# Substitutions in a minibinder designed against an MBL fold metallo-hydrolase

The target is an MBL fold metallo-hydrolase from the Terrabacteria group.

Target sequence: MALGPFQANCYIVACPETGKALVIDPGAEAHRIIDLIRREGLKVEAIVNTHGHVDHVGADAALREATGAPVLVHEEDAGMLKSPLVSLSALLPGAGGAARVTPDRELADGDRLKAGTLEFVVRHTPGHSRGSVCLLLDREPEAPSLCFSGDTLFAGSVGRTDLPGGDWDTLEKSIREVIYALPDRTVILPGHGPRTTVSREKKTNAFVRG

Starting binder sequence: SIMRVFYSPDGPEYDAEYDEEEDLYRLESEDGEVLYLTKEELKKFAVLVIEINDDGDYEKYYFAPESEEE

Modelled complex:
């Protein structure tokens, strides 16, 4: 079954040694995500939203119920989860919309999240939305770090800024000051499209270069 | 779903298959380079990322630390 028409990438990031994991941006098809978690023998420690747009949060409620894991989002986007009035359901009778979820905890810049031996740092990267964050897994020097960039930075592109809470100058600043400040070989795992690296985007991104 | 191993962002991505007889993962890049990885190395030193995408398919990636032998 294909996911919804605006499907974001959902990531399950796990410590293989302990089986503990985060679920990042479960946008739809909760039963598929739940079945996969069970098949892989994973214990979900948290459900983390990089931002509050409906295509990243649609399965939050179902996953929380199935796993018992808390739902986390930045305080500036928490209202989107509580009140999906900005979703497509407000525009069309009977159109689908995200289930209402009260976040269990609100994230802030510099917060830390754990999954087994893995420790992630939350960075506030507003511009696509007011409460957009990236999750950073620092692995230098032994390995390239990972950055789950949500909809802030994509391979060859950037997040749109024309929706409520978006701002181009804010987005550009977040990319330059947070993401492009990471080590050059950091792997970017975006909310849409294929993975990329900090160095590739600094050199070749059509919208923001380093 | 295919299991893939990724050592370096600028290097090759390896398709991994478990060899039951040798108790090893055999990693092959699209360039034909072949490497071997034990279960313990994969489990102890890697980060598992599962990406779920448009078709409802998923891909497993193990982001392993770089080799010190090279």
């Amino acid at each position: 079954m294909a996911l919804g028409p605006f499907q974001a990438n959902c990531y399950i990031v796990a410590c293989p040694e302990t089986g503990k994991a985060l679920v990042i941006d479960p946008g739809a098809e909760a039963h598929r995500i739940i079945d996969l978690i069970r098949r892989e023998g994973l214990k979900v420690e948290a459900i983390v939203n990089t931002h509050g747009h409906v295509d990243h949060v649609g399965a939050d409620a179902a996953l929380r119920e199935a796993t018992g894991a808390p739902v986390l989002v930045h305080e500036e986007d928490a209202g989107m989860l509580k009140s999906p009035l900005v979703s497509l359901s407000a525009l069309l009778p009977g159109a689908g919309g995200a289930a209402r979820v009260t976040p269990d905890r609100e994230l802030a810049d510099g917060d830390r999240l754990k999954a087994g031996t893995l420790e992630f740092v939350v960075r506030h990267t507003p511009g696509h939305s007011r409460g957009s964050v990236c999750l950073l897994l620092d692995r230098e020097p032994e390995a390239p770090s990972l950055c789950f960039s949500g909809d802030t930075l994509f391979a060859g592109s950037v997040g749109r800024t024309d929706l409520p809470g978006g701002d181009w100058d804010t987005l550009e600043k977040s990319i330059r000051e947070v993401i492009y400040a990471l080590p050059d070989r950091t792997v970017i795992l975006p909310g849409h499209g294929p993975r990329t690296t900090v160095s590739r985007e600094k050199k070749t991104n059509a919208f923001v270069r380093g | 779903s295919i299991m893939r191993v990724f050592y370096s962002p600028d290097g090759p991505e390896y398709d991994a298959e478990y060899d039951e007889e040798e108790d090893l993962y055999r990693l092959e890049s699209e360039d034909g380079e072949v490497l071997y990885l034990t279960k313990e190395e994969l489990k102890k030193f890697a980060v598992l990322v599962i990406e779920i995408n448009d078709d409802g398919d998923y891909e497993k990636y193990y982001f392993a630390p770089e080799s010190e032998e090279e």

All structures and binding outcomes described here are computed predictions, not measurements.

1. The first mutant combines F45M, L48P, I50V and F63Q. Binder strand residues L48 and I50 form backbone hydrogen bonds with target A14 and I12, F63 rests against target L146 and V187, and F45 grazes target R139. Computed binding drops sharply, and no reliable complex emerges. Proline lacks an amide hydrogen and may disturb the strand pairing, though the four effects cannot be separated.

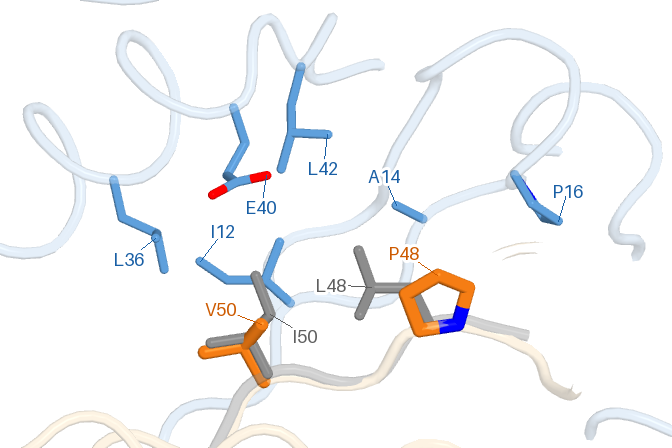
I50V and L48P near target I12 and A14, with old side chains gray, new ones orange and target residues blue. Throughout, dashed lines are the polar contacts of just the one model drawn; the description keeps to bonds found in a majority of the models.

2. I50M, D55Y and K60T alter the paired strand, a loop residue brushing target R32, and a lysine salt-bridged to target E40. The result is a predicted loss, with no dependable placement of the binder. Threonine is uncharged and cannot preserve the bridge, which may contribute.

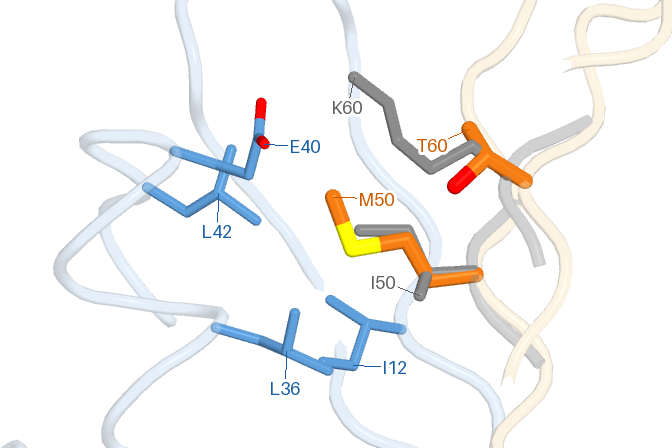
I50M and K60T beside target I12, L36 and E40.

3. I50D and F63S replace hydrophobic residues facing target I12 and L146, respectively. This mutant is predicted to bind far worse, and its position is uncertain. Small polar groups probably suit these nonpolar surfaces poorly, and aspartate would also lie near acidic target E40.

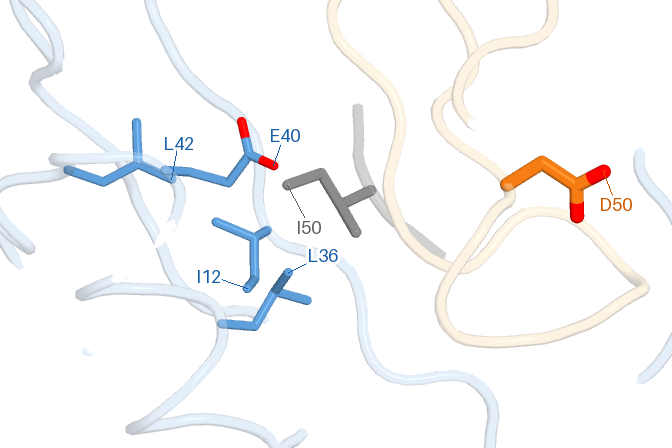
I50D, laid onto the earlier design's pose, near target I12, L36 and E40.

4. N53I changes a residue in marginal contact with target L3, while K60Y replaces the partner of target E40. Predicted binding is reduced, and no convincing arrangement forms. Both mutants at binder position 60 remove its positive charge, a plausible shared cause.

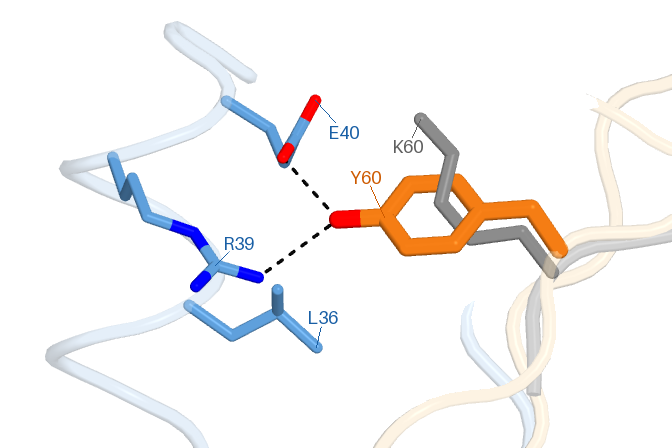
K60Y beside target L36, R39 and E40.

5. The next mutant carries E13M, V47L, L48S and E66D. Binder E13 and E66 form salt bridges with target R195 and R185, V47 nestles among target L118, L137 and R139, and L48 lies against target A14. Computed binding goes down, leaving no trustworthy pose. The lost charge at position 13 or the altered hydrophobic fit along the strand could be responsible.

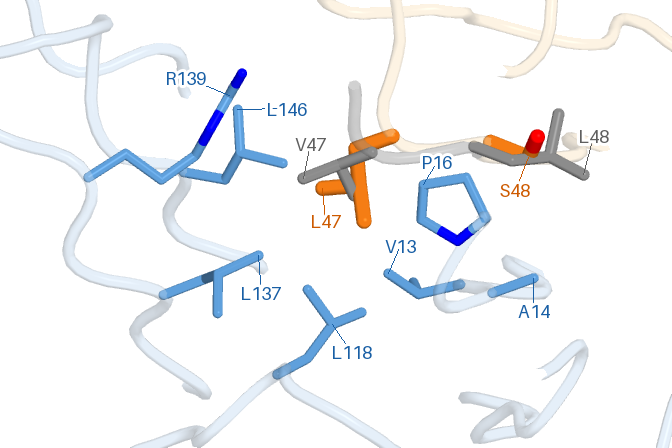
V47L and L48S near target A14, L118, L137 and R139.

6. Y7E, K43I, V47L and E51A come together. Binder Y7 skims target P144, K43 contacts target P16 and E17, V47 sits by target L137, and E51 leans on target Y11. A large predicted loss follows, without a credible complex. Leucine may fit the valine site badly, and alanine offers the target's tyrosine little surface.

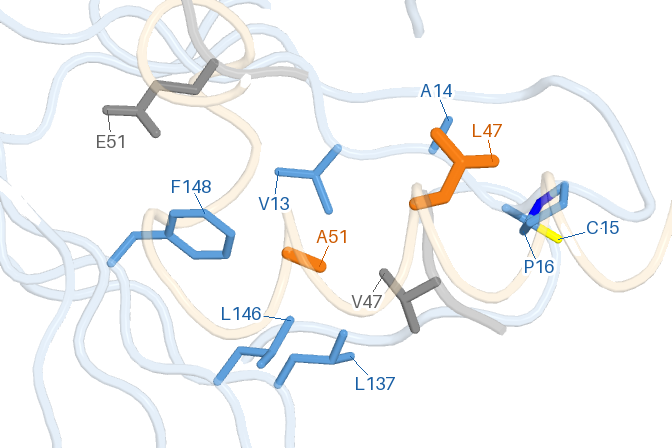
V47L and E51A, laid onto the earlier design's pose, with target V13, L137 and F148.

7. L48Q, N53I and Y58F change residues that meet target A14, L3 (faintly) and L36, respectively. The mutant is far inferior by the score and has no well-defined placement. Glutamine makes a hydrophobic contact polar and phenylalanine lacks tyrosine's hydroxyl, but the cause remains unresolved.

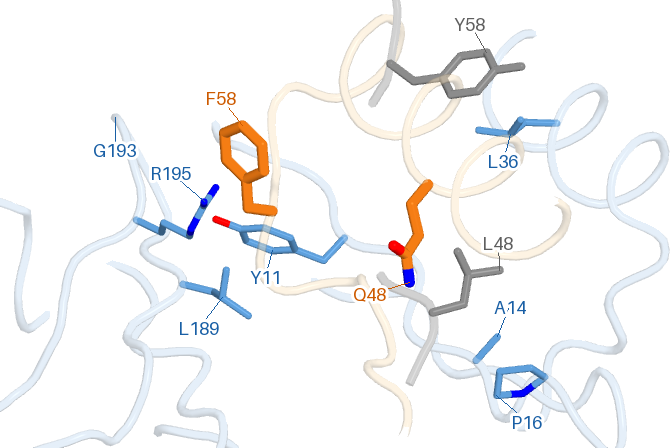
L48Q and Y58F, laid onto the earlier design's pose, with target A14, P16 and L36.

8. E51I replaces the glutamate against target Y11, and E70Q changes the terminal residue, which has no lasting target contact. Predicted binding is improved, and this mutant becomes the parent sequence. I51 retains the contact, while binder Y61 now leans on and hydrogen-bonds to target R195. Isoleucine favors strands and suits an aromatic neighbor, making it the likelier contributor, although it is not tested alone.

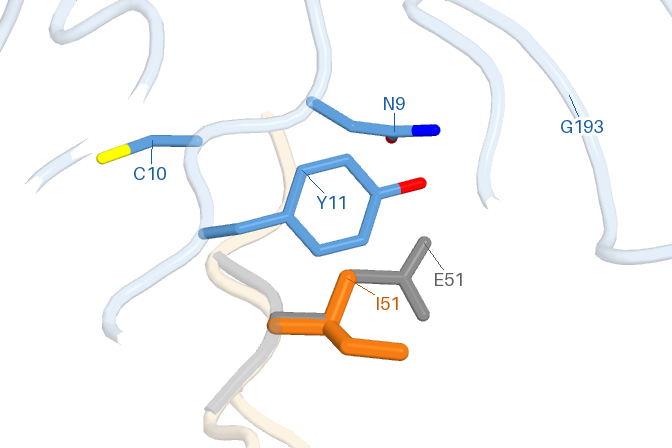
E51I beside target N9, C10 and Y11.

9. I51T, D54N, D57E and E66D affect residues touching target Y11, L3 and Q7, R32 (lightly), and E142 and R185, respectively. Predicted binding is essentially unchanged, so the parent sequence stays. T51 contacts target N9 and Y11, N54 keeps target Q7, and D66 preserves the salt bridge. Threonine branches at the beta carbon like isoleucine, which may explain its tolerance.

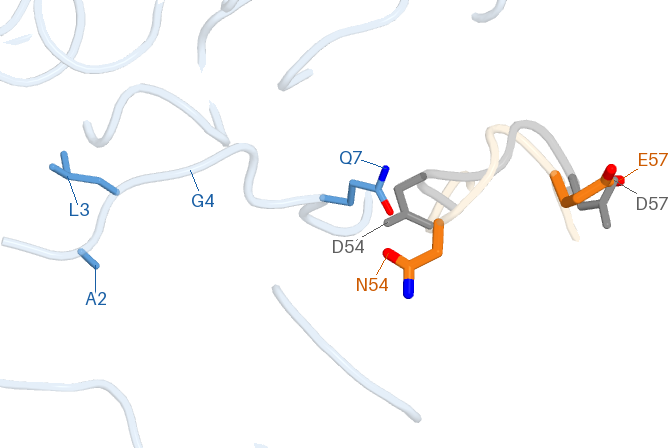
D54N and D57E with target L3 and Q7.

10. V47I enlarges the residue among target L118, L137 and R139, and I51L reshapes the one against target Y11. Computed binding goes down. Both keep their partners and L51 adds target N9, but binder Y61 loses target R195 and binder F6 loses target V187. Extra bulk at 47 or the loss of beta branching at 51 may shift the binder.

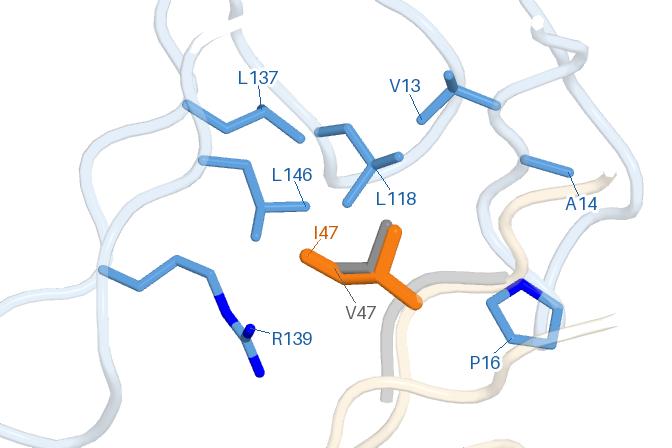
V47I among target L118, L137 and R139.

11. S8E, D54E and F63Y change a residue grazing target P144, one touching target L3 and Q7, and one resting on target L146. The mutant is predicted to bind worse. E8 barely reaches target R185, E54 hydrogen-bonds to target H192, and Y63 contacts target L146 and V187. Binder I52 loses target I12 and binder Y61 loses its hydrogen bond to target R195, but these shifts identify no single cause.

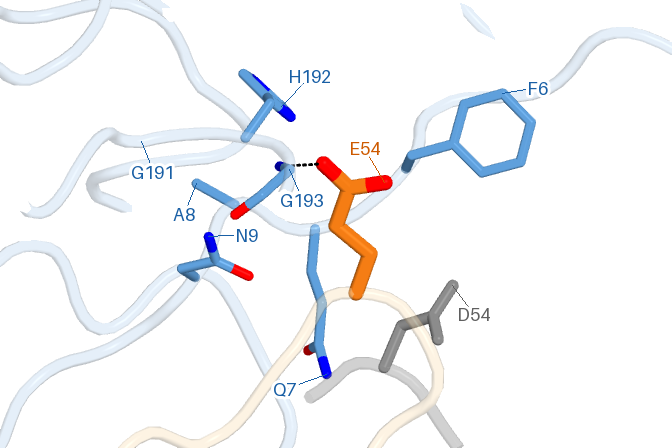
D54E near target Q7 and H192.

12. P9K, I50V, D55P and E66D are introduced. Binder P9 sits against target P144, R185 and T197, I50 meets target I12 and E40, D55 brushes target M1 and R32, and E66 bridges to target R185. The outcome is a predicted loss. V50 and D66 keep their backbone bonds, and P55 gains one to target R32, but K9 scarcely touches the target. Flexible lysine probably replaces the compact proline poorly beside a positive arginine.

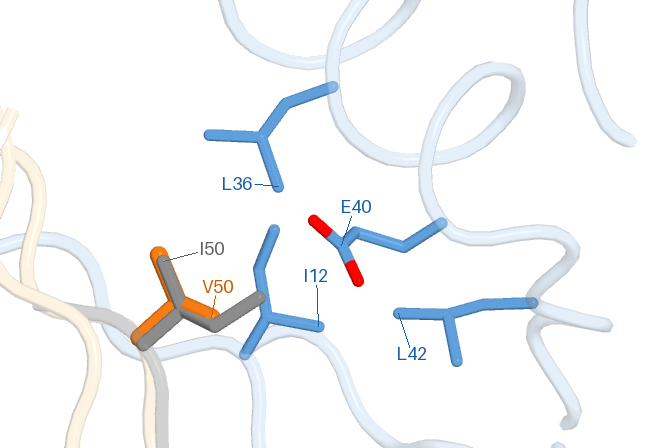
I50V near target I12, L36 and E40.

13. I51D, Y58I and F63L replace residues lying against target Y11, L36 and L146, respectively. This mutant is inferior by the score. All three contacts persist, but the salt bridge from binder E13 to target R195 disappears. Aspartate's poor strand propensity and the removal of two aromatic rings are possible reasons.

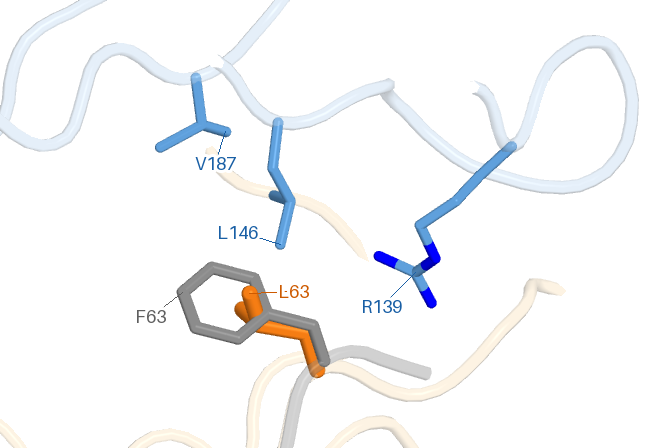
F63L beside target R139, L146 and V187.

14. L37V and S67K, at positions without steady target contacts, accompany D54E, by target L3 and Q7, and F63Y, on target L146. A large predicted gain makes this the new parent sequence. E54 touches target Q7, and Y63 keeps its backbone bond to target R139 while adding a hydrogen bond to target R195, which binder Y61 releases. The hydroxyl may help, yet D54E and F63Y also occur in mutant 11. The difference therefore lies with omitting S8E or adding L37V and S67K, and the contacts do not settle which.

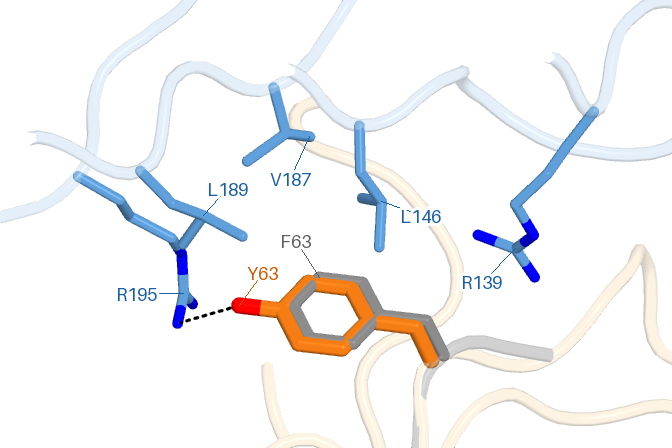
F63Y with target R139, L146 and R195.

15. Y7F, D10E and E68F alter loop residues, of which only Y7 touches the target, lightly at P144. Computed binding goes up, and all three substitutions enter the parent sequence. E10 just reaches target R185, binder K43 settles against target E17, and binder I50 against target L36. The longer acid may favor the arginine, but such faint contact explains little.

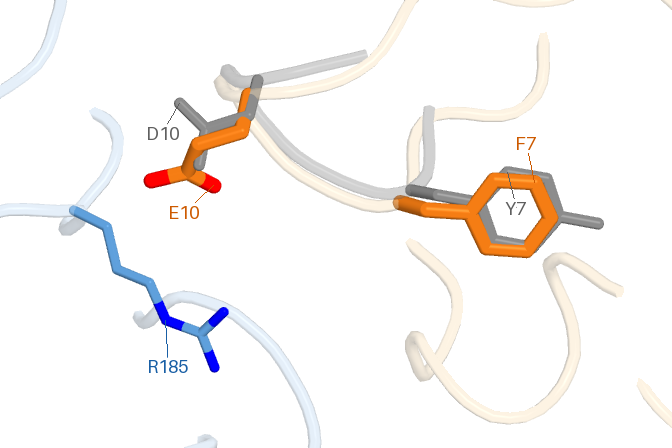
Y7F and D10E with target R185.

16. K43Y, I51A and N53A replace a residue bonded through its backbone to target E17, the partner of target Y11, and an asparagine with no stable contact. Predicted binding is greatly reduced, and the binder cannot be placed reliably. As in mutant 6, a lysine near the target's glutamate is lost and position 51 shrinks to alanine, and either could matter.

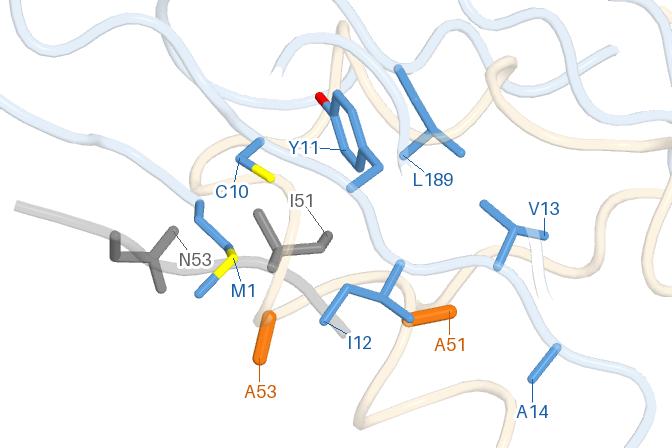
I51A and N53A, laid onto the earlier design's pose, near target C10, Y11 and I12.

17. L48P changes the residue paired with target A14, E54D one now lacking steady contact, and Y63F the one hydrogen-bonded to target R195. The mutant is predicted to bind much worse. P48 retains a backbone bond to target A14 and D54 bonds to target Q7, but F63 loses target R195 and binder K43 separates from target E17. Strand distortion by proline and the missing hydroxyl are both plausible causes.

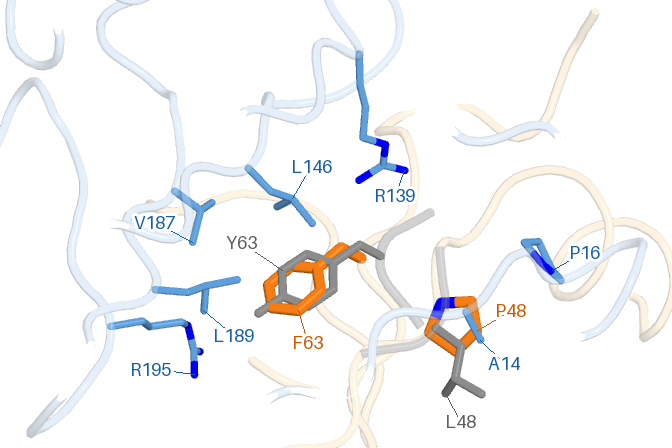
Y63F and L48P with target A14, P16, L146 and R195.

18. E13F, V47F, N53T and E66H replace the salt-bridge partners of target R195 and R185, the valine by target L118 and L137, and the noncontacting asparagine. Computed binding falls steeply. F47 reaches target L146 and T53 makes a backbone bond to target R32, but F13 and H66 lose steady contact, and binder L48 no longer rests on target A14. The broken bridges and crowding at 47 probably outweigh the additions.

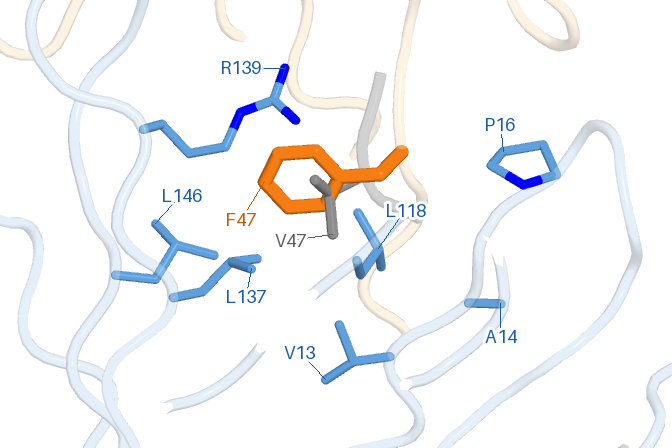
V47F among target L118, L137, R139 and L146.

The best design is mutant 15, which carries Y7F, D10E, L37V, E51I, D54E, F63Y, S67K, E68F and E70Q. It is predicted to bind far better than the starting binder, with a confidently modelled interface.

Final binder sequence: SIMRVFFSPEGPEYDAEYDEEEDLYRLESEDGEVLYVTKEELKKFAVLVIIINEDGDYEKYYYAPEKFEQ

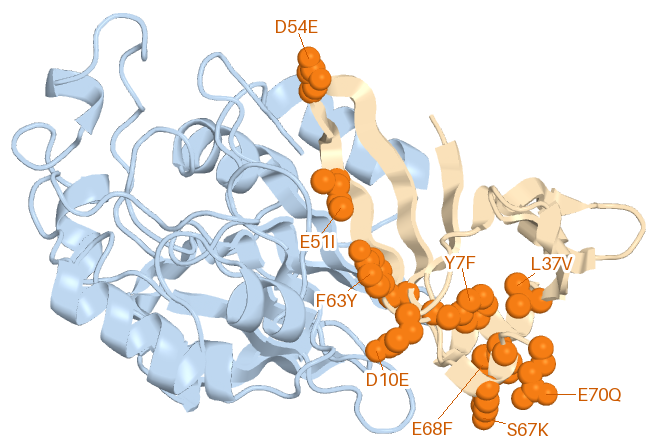
The final complex, with the target pale blue, the binder pale orange and side chains differing from the start as orange spheres.

Although every mutant combines substitutions, the predictions consistently favor a binder strand paired with target I12 and A14. Along it, they prefer valine at 47, leucine at 48 and isoleucine at 50, with V49 against target F148 and a beta-branched residue at 51 against target Y11. On the next binder strand, they favor Y58 by target L36 and R39, and Y63 reaching target L146 and R195. Around this core they favor complementary charges, with binder K60 facing target E40 and acids at 13 and 66 facing target R195 and R185. Binder P9, K43 and N53 also appear worth keeping. Predicted losses accompany larger residues at 47, proline or polar residues at 48, alanine or aspartate at 51, nonaromatic residues at 63, and removal of the salt bridges.